# Fitting a minibinder to MoeB

A helical proline, its ring flanked in sequence by leucine and threonine, marks this site on the molybdopterin biosynthesis protein MoeB from Occultella. A 64-residue minibinder lays its second helix across it.

Target sequence: MAITTGTTWDIVLNAVPTRTTVEQAVSARAAYQDALHSRAVVVDLRPADDRAGSGAIHPDLGAVTIEPRELPTWLVHSGRGTDAILLTQDGTLAAELAAGLDAVGIARTSYVTGGFTAWRTAGLPVITAG

Starting binder: NLDSALYAYASTRRERKLFIAWILLEVVTLKVERYMERTGGKDVEAAERFYESALSKILDFLNQ

Folding the sequences together gives this model.
């Protein structure tokens, strides 16, 4: 019998999400509310070129910027009780990552539907270089 | 040439899939290591079952 789940492992590891309900796909506005109220952390996985070209989430929201290669270490070491909302430019990579993490049973993360493009189109807080 | 562009797109998607699988494997490995640390190595069989199950699912993801 396969008894391994992300929930079971999270209990043993003392990793309890700060959100009581974790939806995988979240709108930019929902992600904003979660970040504003410290229920989750937006994790910007975009390369520097995309951030330079279209901007970044406003620093007051506590978003972190990491390369996708750094995500595993971040999820395991810094995500003790904090849920991640993954952000990419159009949401495609973030959606695939969130689905994979859930399907394997190793983490419950969310992603911003439509990515940073949707965030900016919604008029949510950003900062641009310069 | 549109055929060349479509071919490049398909290659990029396969590289993306392999990259995602690598990320999933790294998370699994780190979680197993932390589980063993927190349990003092006393539940090796559960860790092995989780690792094997997760690897099987990552392989399924790669075969999609």
């Amino acid at each position: 019998m396969a008894i391994t789940t992300g929930t079971t492992w999270d209990i043993v590891l003392n990793a309890v999400p700060t959100r009581t309900t974790v939806e995988q796909a979240v709108s930019a506005r929902a992600a904003y509310q979660d970040a504003l109220h410290s229920r989750a952390v937006v994790v910007d996985l975009r390369p520097a070129d995309d951030r330079a070209g279209s901007g970044a989430i406003h620093p007051d929201l506590g978003a972190v910027t990491i390369e996708p290669r750094e995500l595993p270490t971040w999820l395991v070491h810094s995500g003790r009780g904090t849920d991640a909302i993954l952000l990419t430019q159009d949401g495609t990579l973030a959606a695939e990552l969130a689905a994979g993490l859930d399907a394997v049973g190793i983490a419950r993360t969310s992603y911003v539907t439509g990515g940073f493009t949707a965030w900016r189109t919604a008029g949510l807080p950003v900062i641009t270089a310069g | 040439n549109l055929d060349s562009a479509l071919y490049a797109y398909a290659s990029t998607r396969r590289e993306r899939k392999l990259f995602i699988a690598w990320i999933l494997l790294e998370v699994v490995t780190l979680k197993v290591e932390r589980y063993m640390e927190r349990t003092g190595g006393k539940d090796v069989e559960a860790a092995e079952r989780f690792y094997e199950s997760a690897l099987s699912k990552i392989l399924d993801f790669l075969n999609q």

All structures here are predicted, and each change in binding is a computational model's assessment of them, not a measurement. Mutations are always in the binder, and each mutant is compared with the parent, meaning the best design so far.

## Along helix 2

Problem 1. Binder R34 rests against target L13. Say plainly whether R34E is predicted to help or harm binding.

Solution. Neither, really, and the parent stays. The binder shifts, and E34 forms a salt bridge with target R80. Binder R38 also comes near R80, so repulsion between the arginines may offset the new attraction.

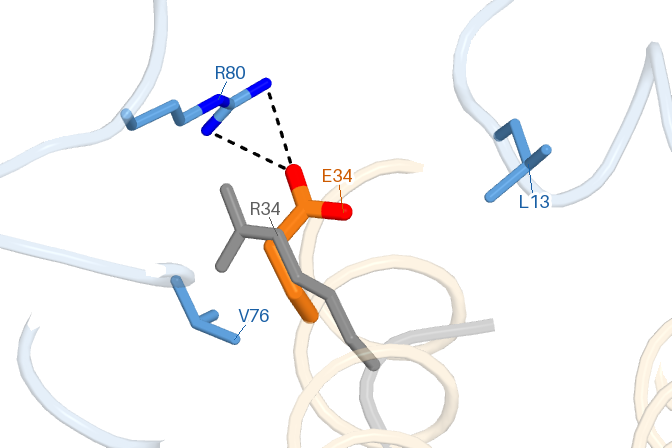
R34E is shown with the old side chain in gray, the new one in orange and target L13, V76 and R80 in blue. These views use one predicted model apiece and draw its polar contacts as dashes; only those that persist from model to model count as bonds in the text.

Problem 2. Binder F19 lies against target P68. Would F19I help or hurt the modelled interaction?

Solution. It makes little difference, so F19 is kept. The smaller isoleucine finds no lasting partner, while binder F61 gains contact with target G100. Either the P68 contact is worth little or the gain elsewhere compensates.

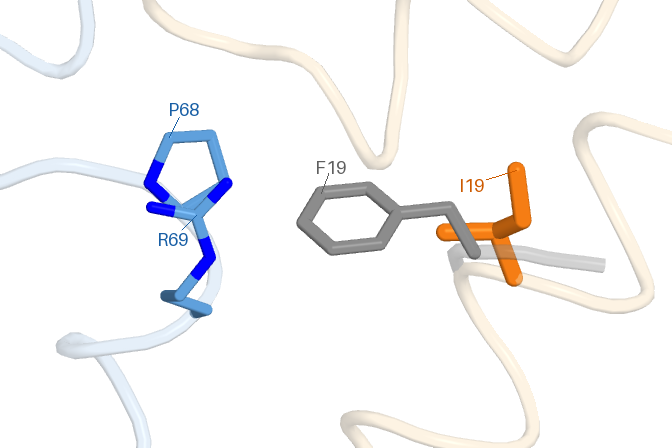
F19I is shown with target P68 and R69.

Problem 3. Binder V28 sits against target I106. Is predicted binding impaired by V28R?

Solution. Yes, it is impaired, and the mutant is dropped. The arginine makes no stable contact, and new packing of binder R16 on target T92 and binder F61 on target G100 does not make up the loss. A long, charged side chain probably suits this nonpolar spot less well than compact valine.

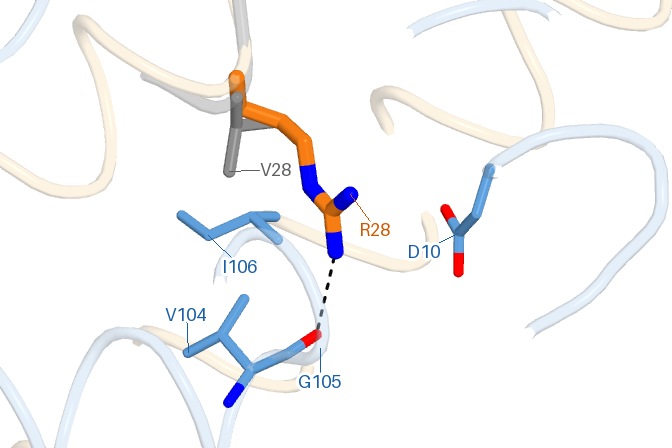
V28R is shown with target D10, V104, G105 and I106.

Problem 4. Binder L30 nestles among target P72, T73 and V76. Would the L30P mutant be a stronger or a weaker candidate in the prediction?

Solution. Far weaker, it seems, so L30 stays. The proline holds none of those contacts, and the binder moves. Proline lacks the backbone NH needed for helical hydrogen bonding, so it likely distorts helix 2 as well as removing leucine's packing.

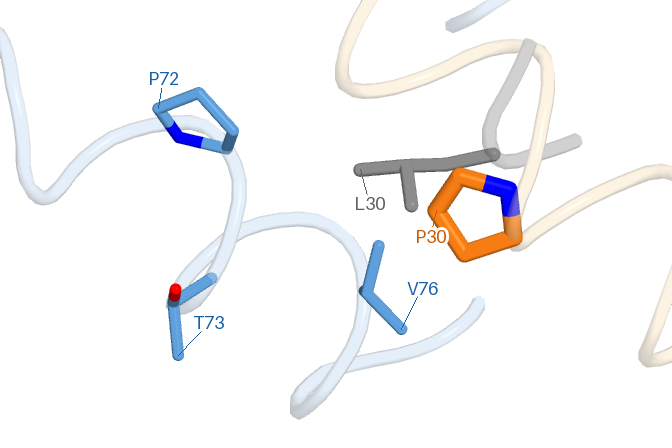
L30P is shown with target P72, T73 and V76.

Problem 5. Binder Y35 leans on target W9 and V12. Does Y35L help or harm computed binding?

Solution. Neither, and the parent is unchanged. Leucine reaches the same target residues, which suggests that neither tyrosine's ring nor its hydroxyl is essential here.

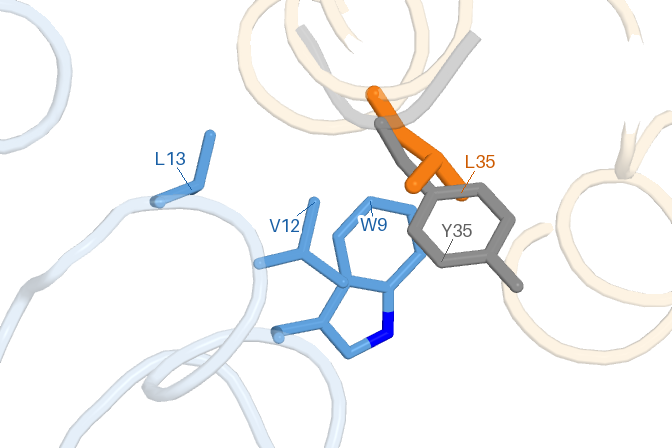
Y35L is shown with target W9, V12 and L13.

Problem 6. Binder I23 touches target P72 and L97. Would I23F be expected to help or hurt the interaction?

Solution. It helps, and this mutant becomes the parent. Phenylalanine keeps those partners and also reaches target L71, L75 and L101, apparently filling a hydrophobic hollow that isoleucine leaves partly empty. The binder resettles, bringing its L6 against target R69 and its R16 against target T92, while its F19 takes over from I20 on target L97. These adjustments may contribute to the gain.

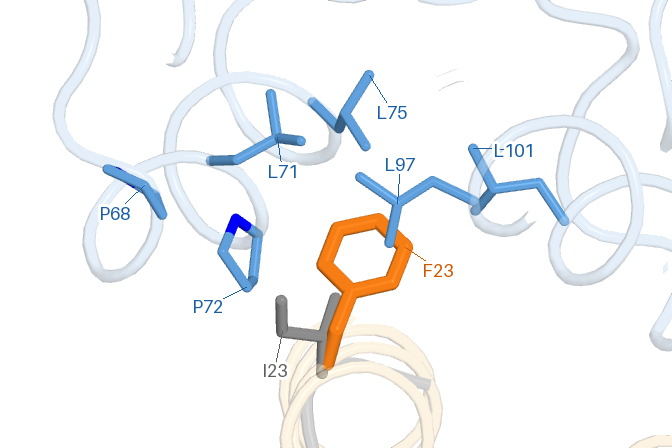
I23F is shown with target P68, L71, P72, L75, L97 and L101.

## Helix 3 and the loop before it

Problem 7. In the new parent, binder F61 on helix 3 covers target A99, G100 and A103. Is modelled binding impaired by F61W?

Solution. Yes, so F61 is retained. Of those partners, tryptophan keeps only G100. Binder D3 also loses a salt bridge with target R69, and binder F19 leaves target L97. Alanines and glycine offer a shallow surface, where the bulkier ring may be unable to settle without disturbing other contacts.

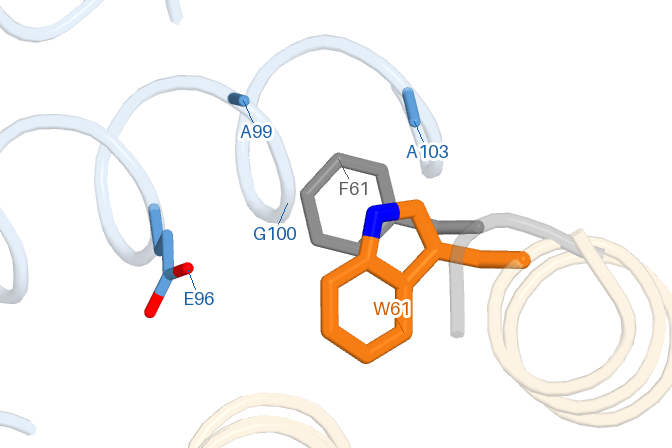
F61W is shown with target E96, A99, G100 and A103.

Problem 8. Binder K42, in a loop, has no consistent contact with the target. Would the K42R mutant be a stronger or a weaker predicted binder?

Solution. Neither; it seems equivalent and is not adopted. Arginine keeps the charge and likewise finds no partner. Contacts of binder L6 with target R69 and binder L24 with target V104 disappear at no evident cost.

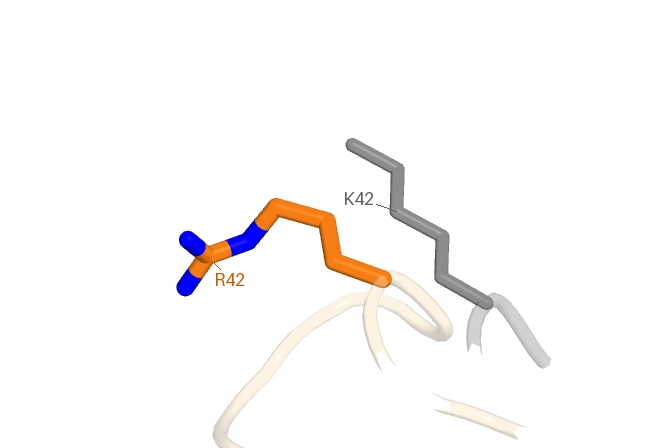
K42R is shown with no target residue near enough to draw.

Problem 9. Binder A54 on helix 3 only grazes target V104. Say plainly whether A54K helps or harms predicted binding.

Solution. It helps, and the parent now carries both I23F and A54K. The lysine hydrogen-bonds to the backbone of target V104 and G105 and lies along V104 and I106. Binder K31 regains a hydrogen bond to the target's I106 backbone, although binder R16 and L24 let go of target T92 and V104, respectively.

A target helix gives way to a loop here, and helix ends often leave carbonyl oxygens exposed. Lysine probably suits the spot because its amino group can reach them while its hydrocarbon stem covers nonpolar side chains.

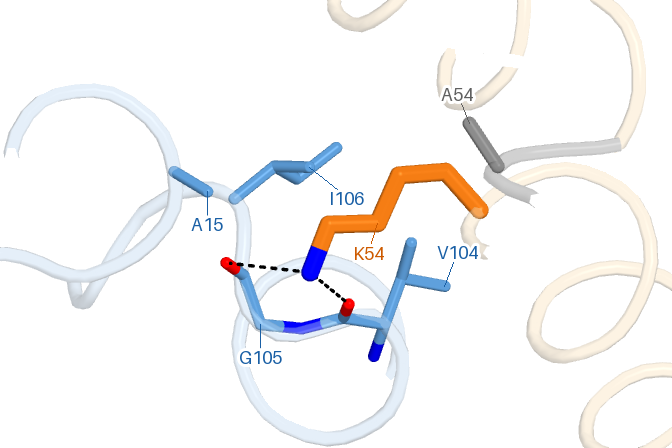
A54K is shown with target A15, V104, G105 and I106.

## The rim of the interface

Problem 10. Binder Y7 on helix 1 just brushes target P68. Would Y7W help or hurt the computed interaction?

Solution. Neither, really, so Y7 remains. Tryptophan gains no firm hold, suggesting that this position is too peripheral for extra bulk to matter. A new hydrogen bond from binder K54 to target N14 brings no clear benefit.

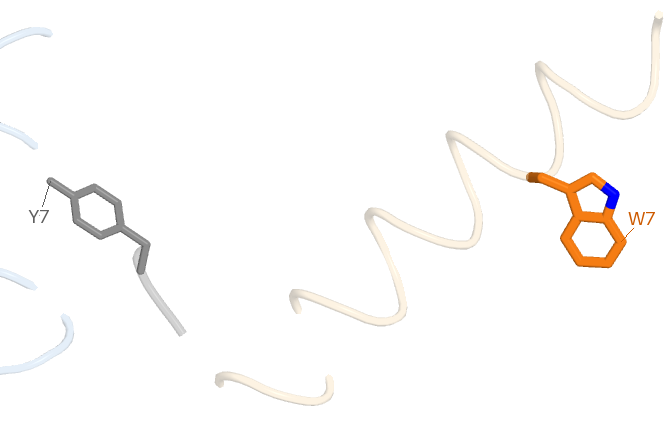
Y7W is shown with the old binder overlaid on the new pose and no target residue close enough to draw.

Problem 11. In the current parent, binder Y35 on helix 2 no longer touches the target consistently. Is predicted binding impaired by Y35F?

Solution. No, it is preserved, and the parent stands. Phenylalanine meets target T8, W9, V12 and L13, while binder R34 reaches target H77 and binder M36 reaches target W9. The contacts alone do not explain why so much added packing yields no gain.

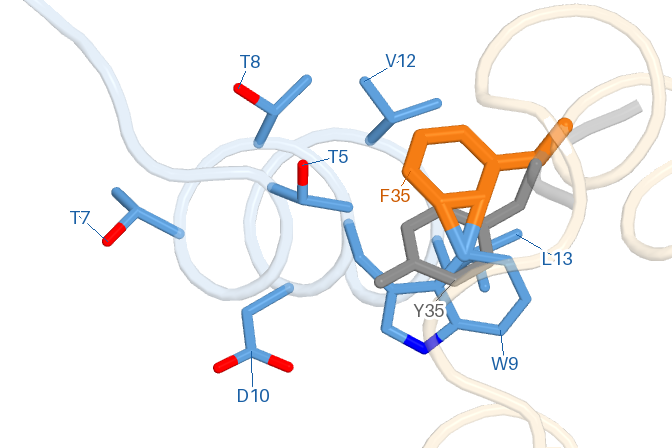
Y35F is shown with nearby target residues including T8, W9, V12 and L13.

Problem 12. Binder A10 sits in a loop without a regular target partner. Would the A10F mutant be a stronger or a weaker candidate in the model?

Solution. It seems equivalent and is set aside. Phenylalanine does not engage the target either, and a hydrophobic ring presumably offers little when it has no target surface to cover.

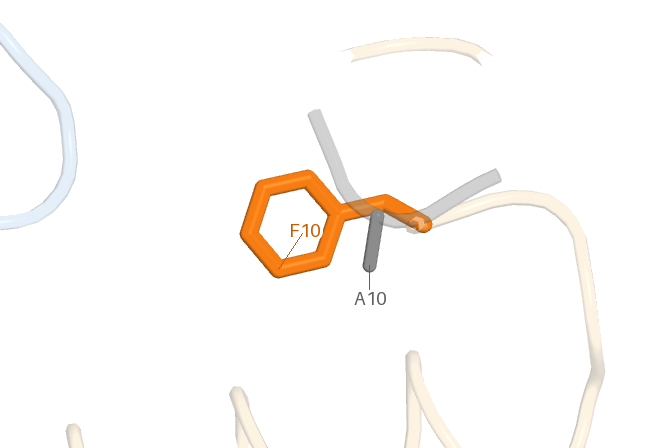
A10F is shown with no target residue within drawing range.

## Toward the ends of helix 2

Problem 13. Binder K31 lies against target V76 and I106 and hydrogen-bonds to the I106 backbone. Is K31E predicted to help or harm binding?

Solution. Neither, so K31 stays. Glutamate keeps the packing and trades the hydrogen bond for a salt bridge with target R80. Binder R34 loses its hydrogen bond to the target's V76 backbone and approaches the similarly charged R80. Binder V28 and K54 lose their packing against target I106, while binder R16 and L24 recover target T92 and V104. The gains and losses plausibly cancel.

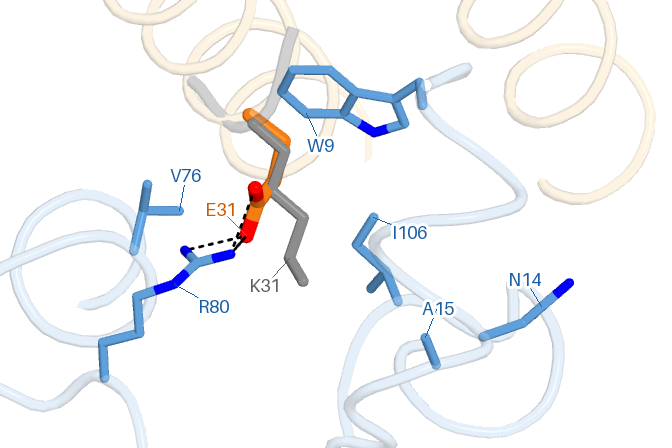
K31E is shown with nearby target residues including V76, R80 and I106.

Problem 14. Binder R16 rests on target E96 and forms a salt bridge with it. Would R16E help or hurt the modelled interaction?

Solution. Neither, really, and the parent is kept. The bridge disappears, and glutamate only skims target L93. The charge pair may be worth little, as often happens when water competes for both partners.

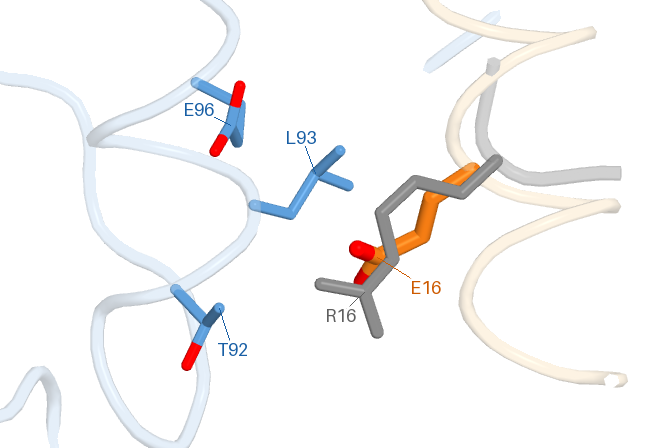
R16E is shown with target T92, L93 and E96.

Problem 15. Binder K31 still touches target V76 and I106 and bonds to the latter's backbone. Is computed binding impaired by K31T?

Solution. No, it is preserved, though the mutation is not carried forward. Threonine retains only the packing against I106. Binder R34 again gives up its bond to target V76 and nears target R80. Binder F50 replaces K54 against target I106, and binder L24 regains target V104. Together with K31E, this suggests that the hydrogen bond from position 31 is dispensable.

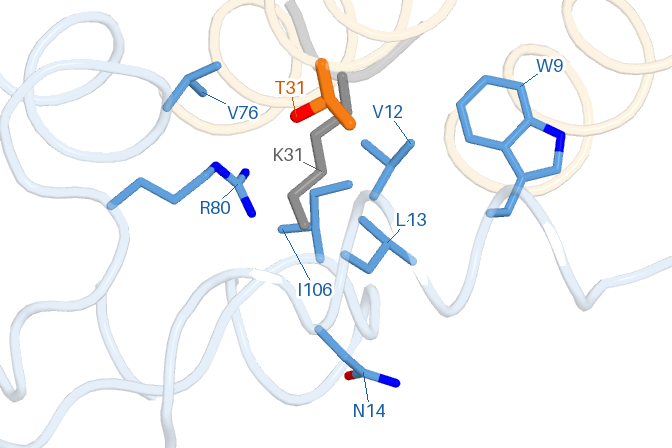
K31T is shown with nearby target residues including V76, R80 and I106.

Problem 16. Binder Y35 remains without a lasting target contact. Would the Y35M mutant be a stronger or a weaker predicted binder?

Solution. Neither; it appears equivalent, and Y35 stays. Methionine lies against target W9, V12 and L13, while binder T39 meets target W9 and binder F50 meets target N14. Since leucine and phenylalanine also change little, packing on this patch seems to carry little weight.

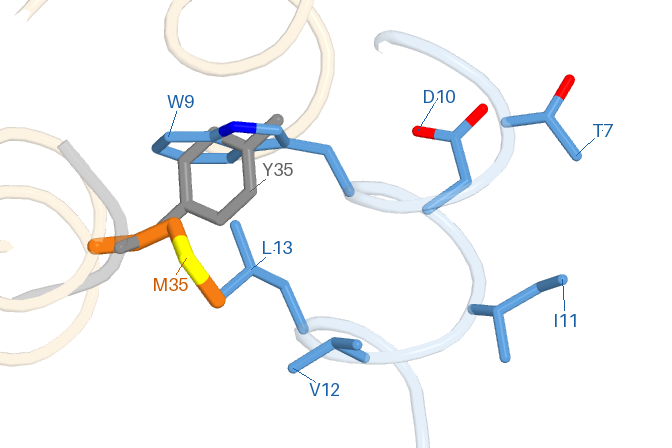
Y35M is shown with nearby target residues including W9, V12 and L13.

## The whole interface

The best design carries I23F and A54K. It is predicted to bind far better than the starting design, and its interface is modelled with confidence.

Final binder: NLDSALYAYASTRRERKLFIAWFLLEVVTLKVERYMERTGGKDVEAAERFYESKLSKILDFLNQ

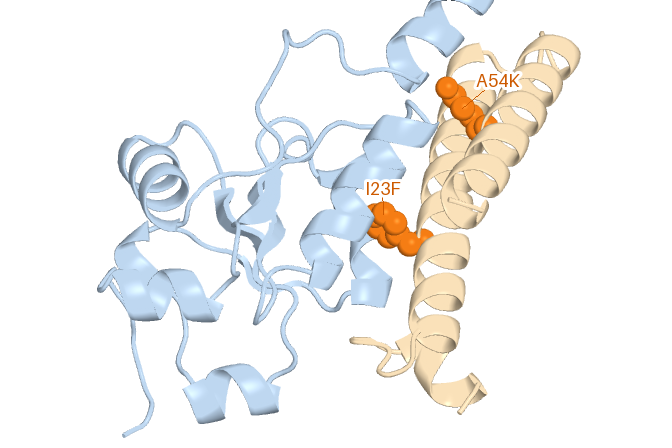
The final complex is shown with the target in pale blue, the binder in pale orange and the side chains that differ from the start as orange spheres.

The predictions favor a continuous helix 2 with a hydrophobic face laid across target P72 and its neighbors. Binder position 23 does better with phenylalanine than with isoleucine among target L71, L75, L97 and L101. Binder L30 covers target P72, T73 and V76, and the compact, nonpolar V28 meets target I106. Binder W22, L24 and V27 extend this face, though no mutant tests them.

On helix 3, the predictions favor lysine at 54, long enough to donate hydrogen bonds to the backbone of target V104 and G105, and phenylalanine at 61 over the shallow surface around target G100. Binder positions 7, 10, 16, 19, 31, 34, 35 and 42 tolerate the mutations tried without benefiting, even when these add a salt bridge or more packing. The changes to avoid, on these predictions, are arginine at 28, tryptophan at 61 and, above all, proline at 30.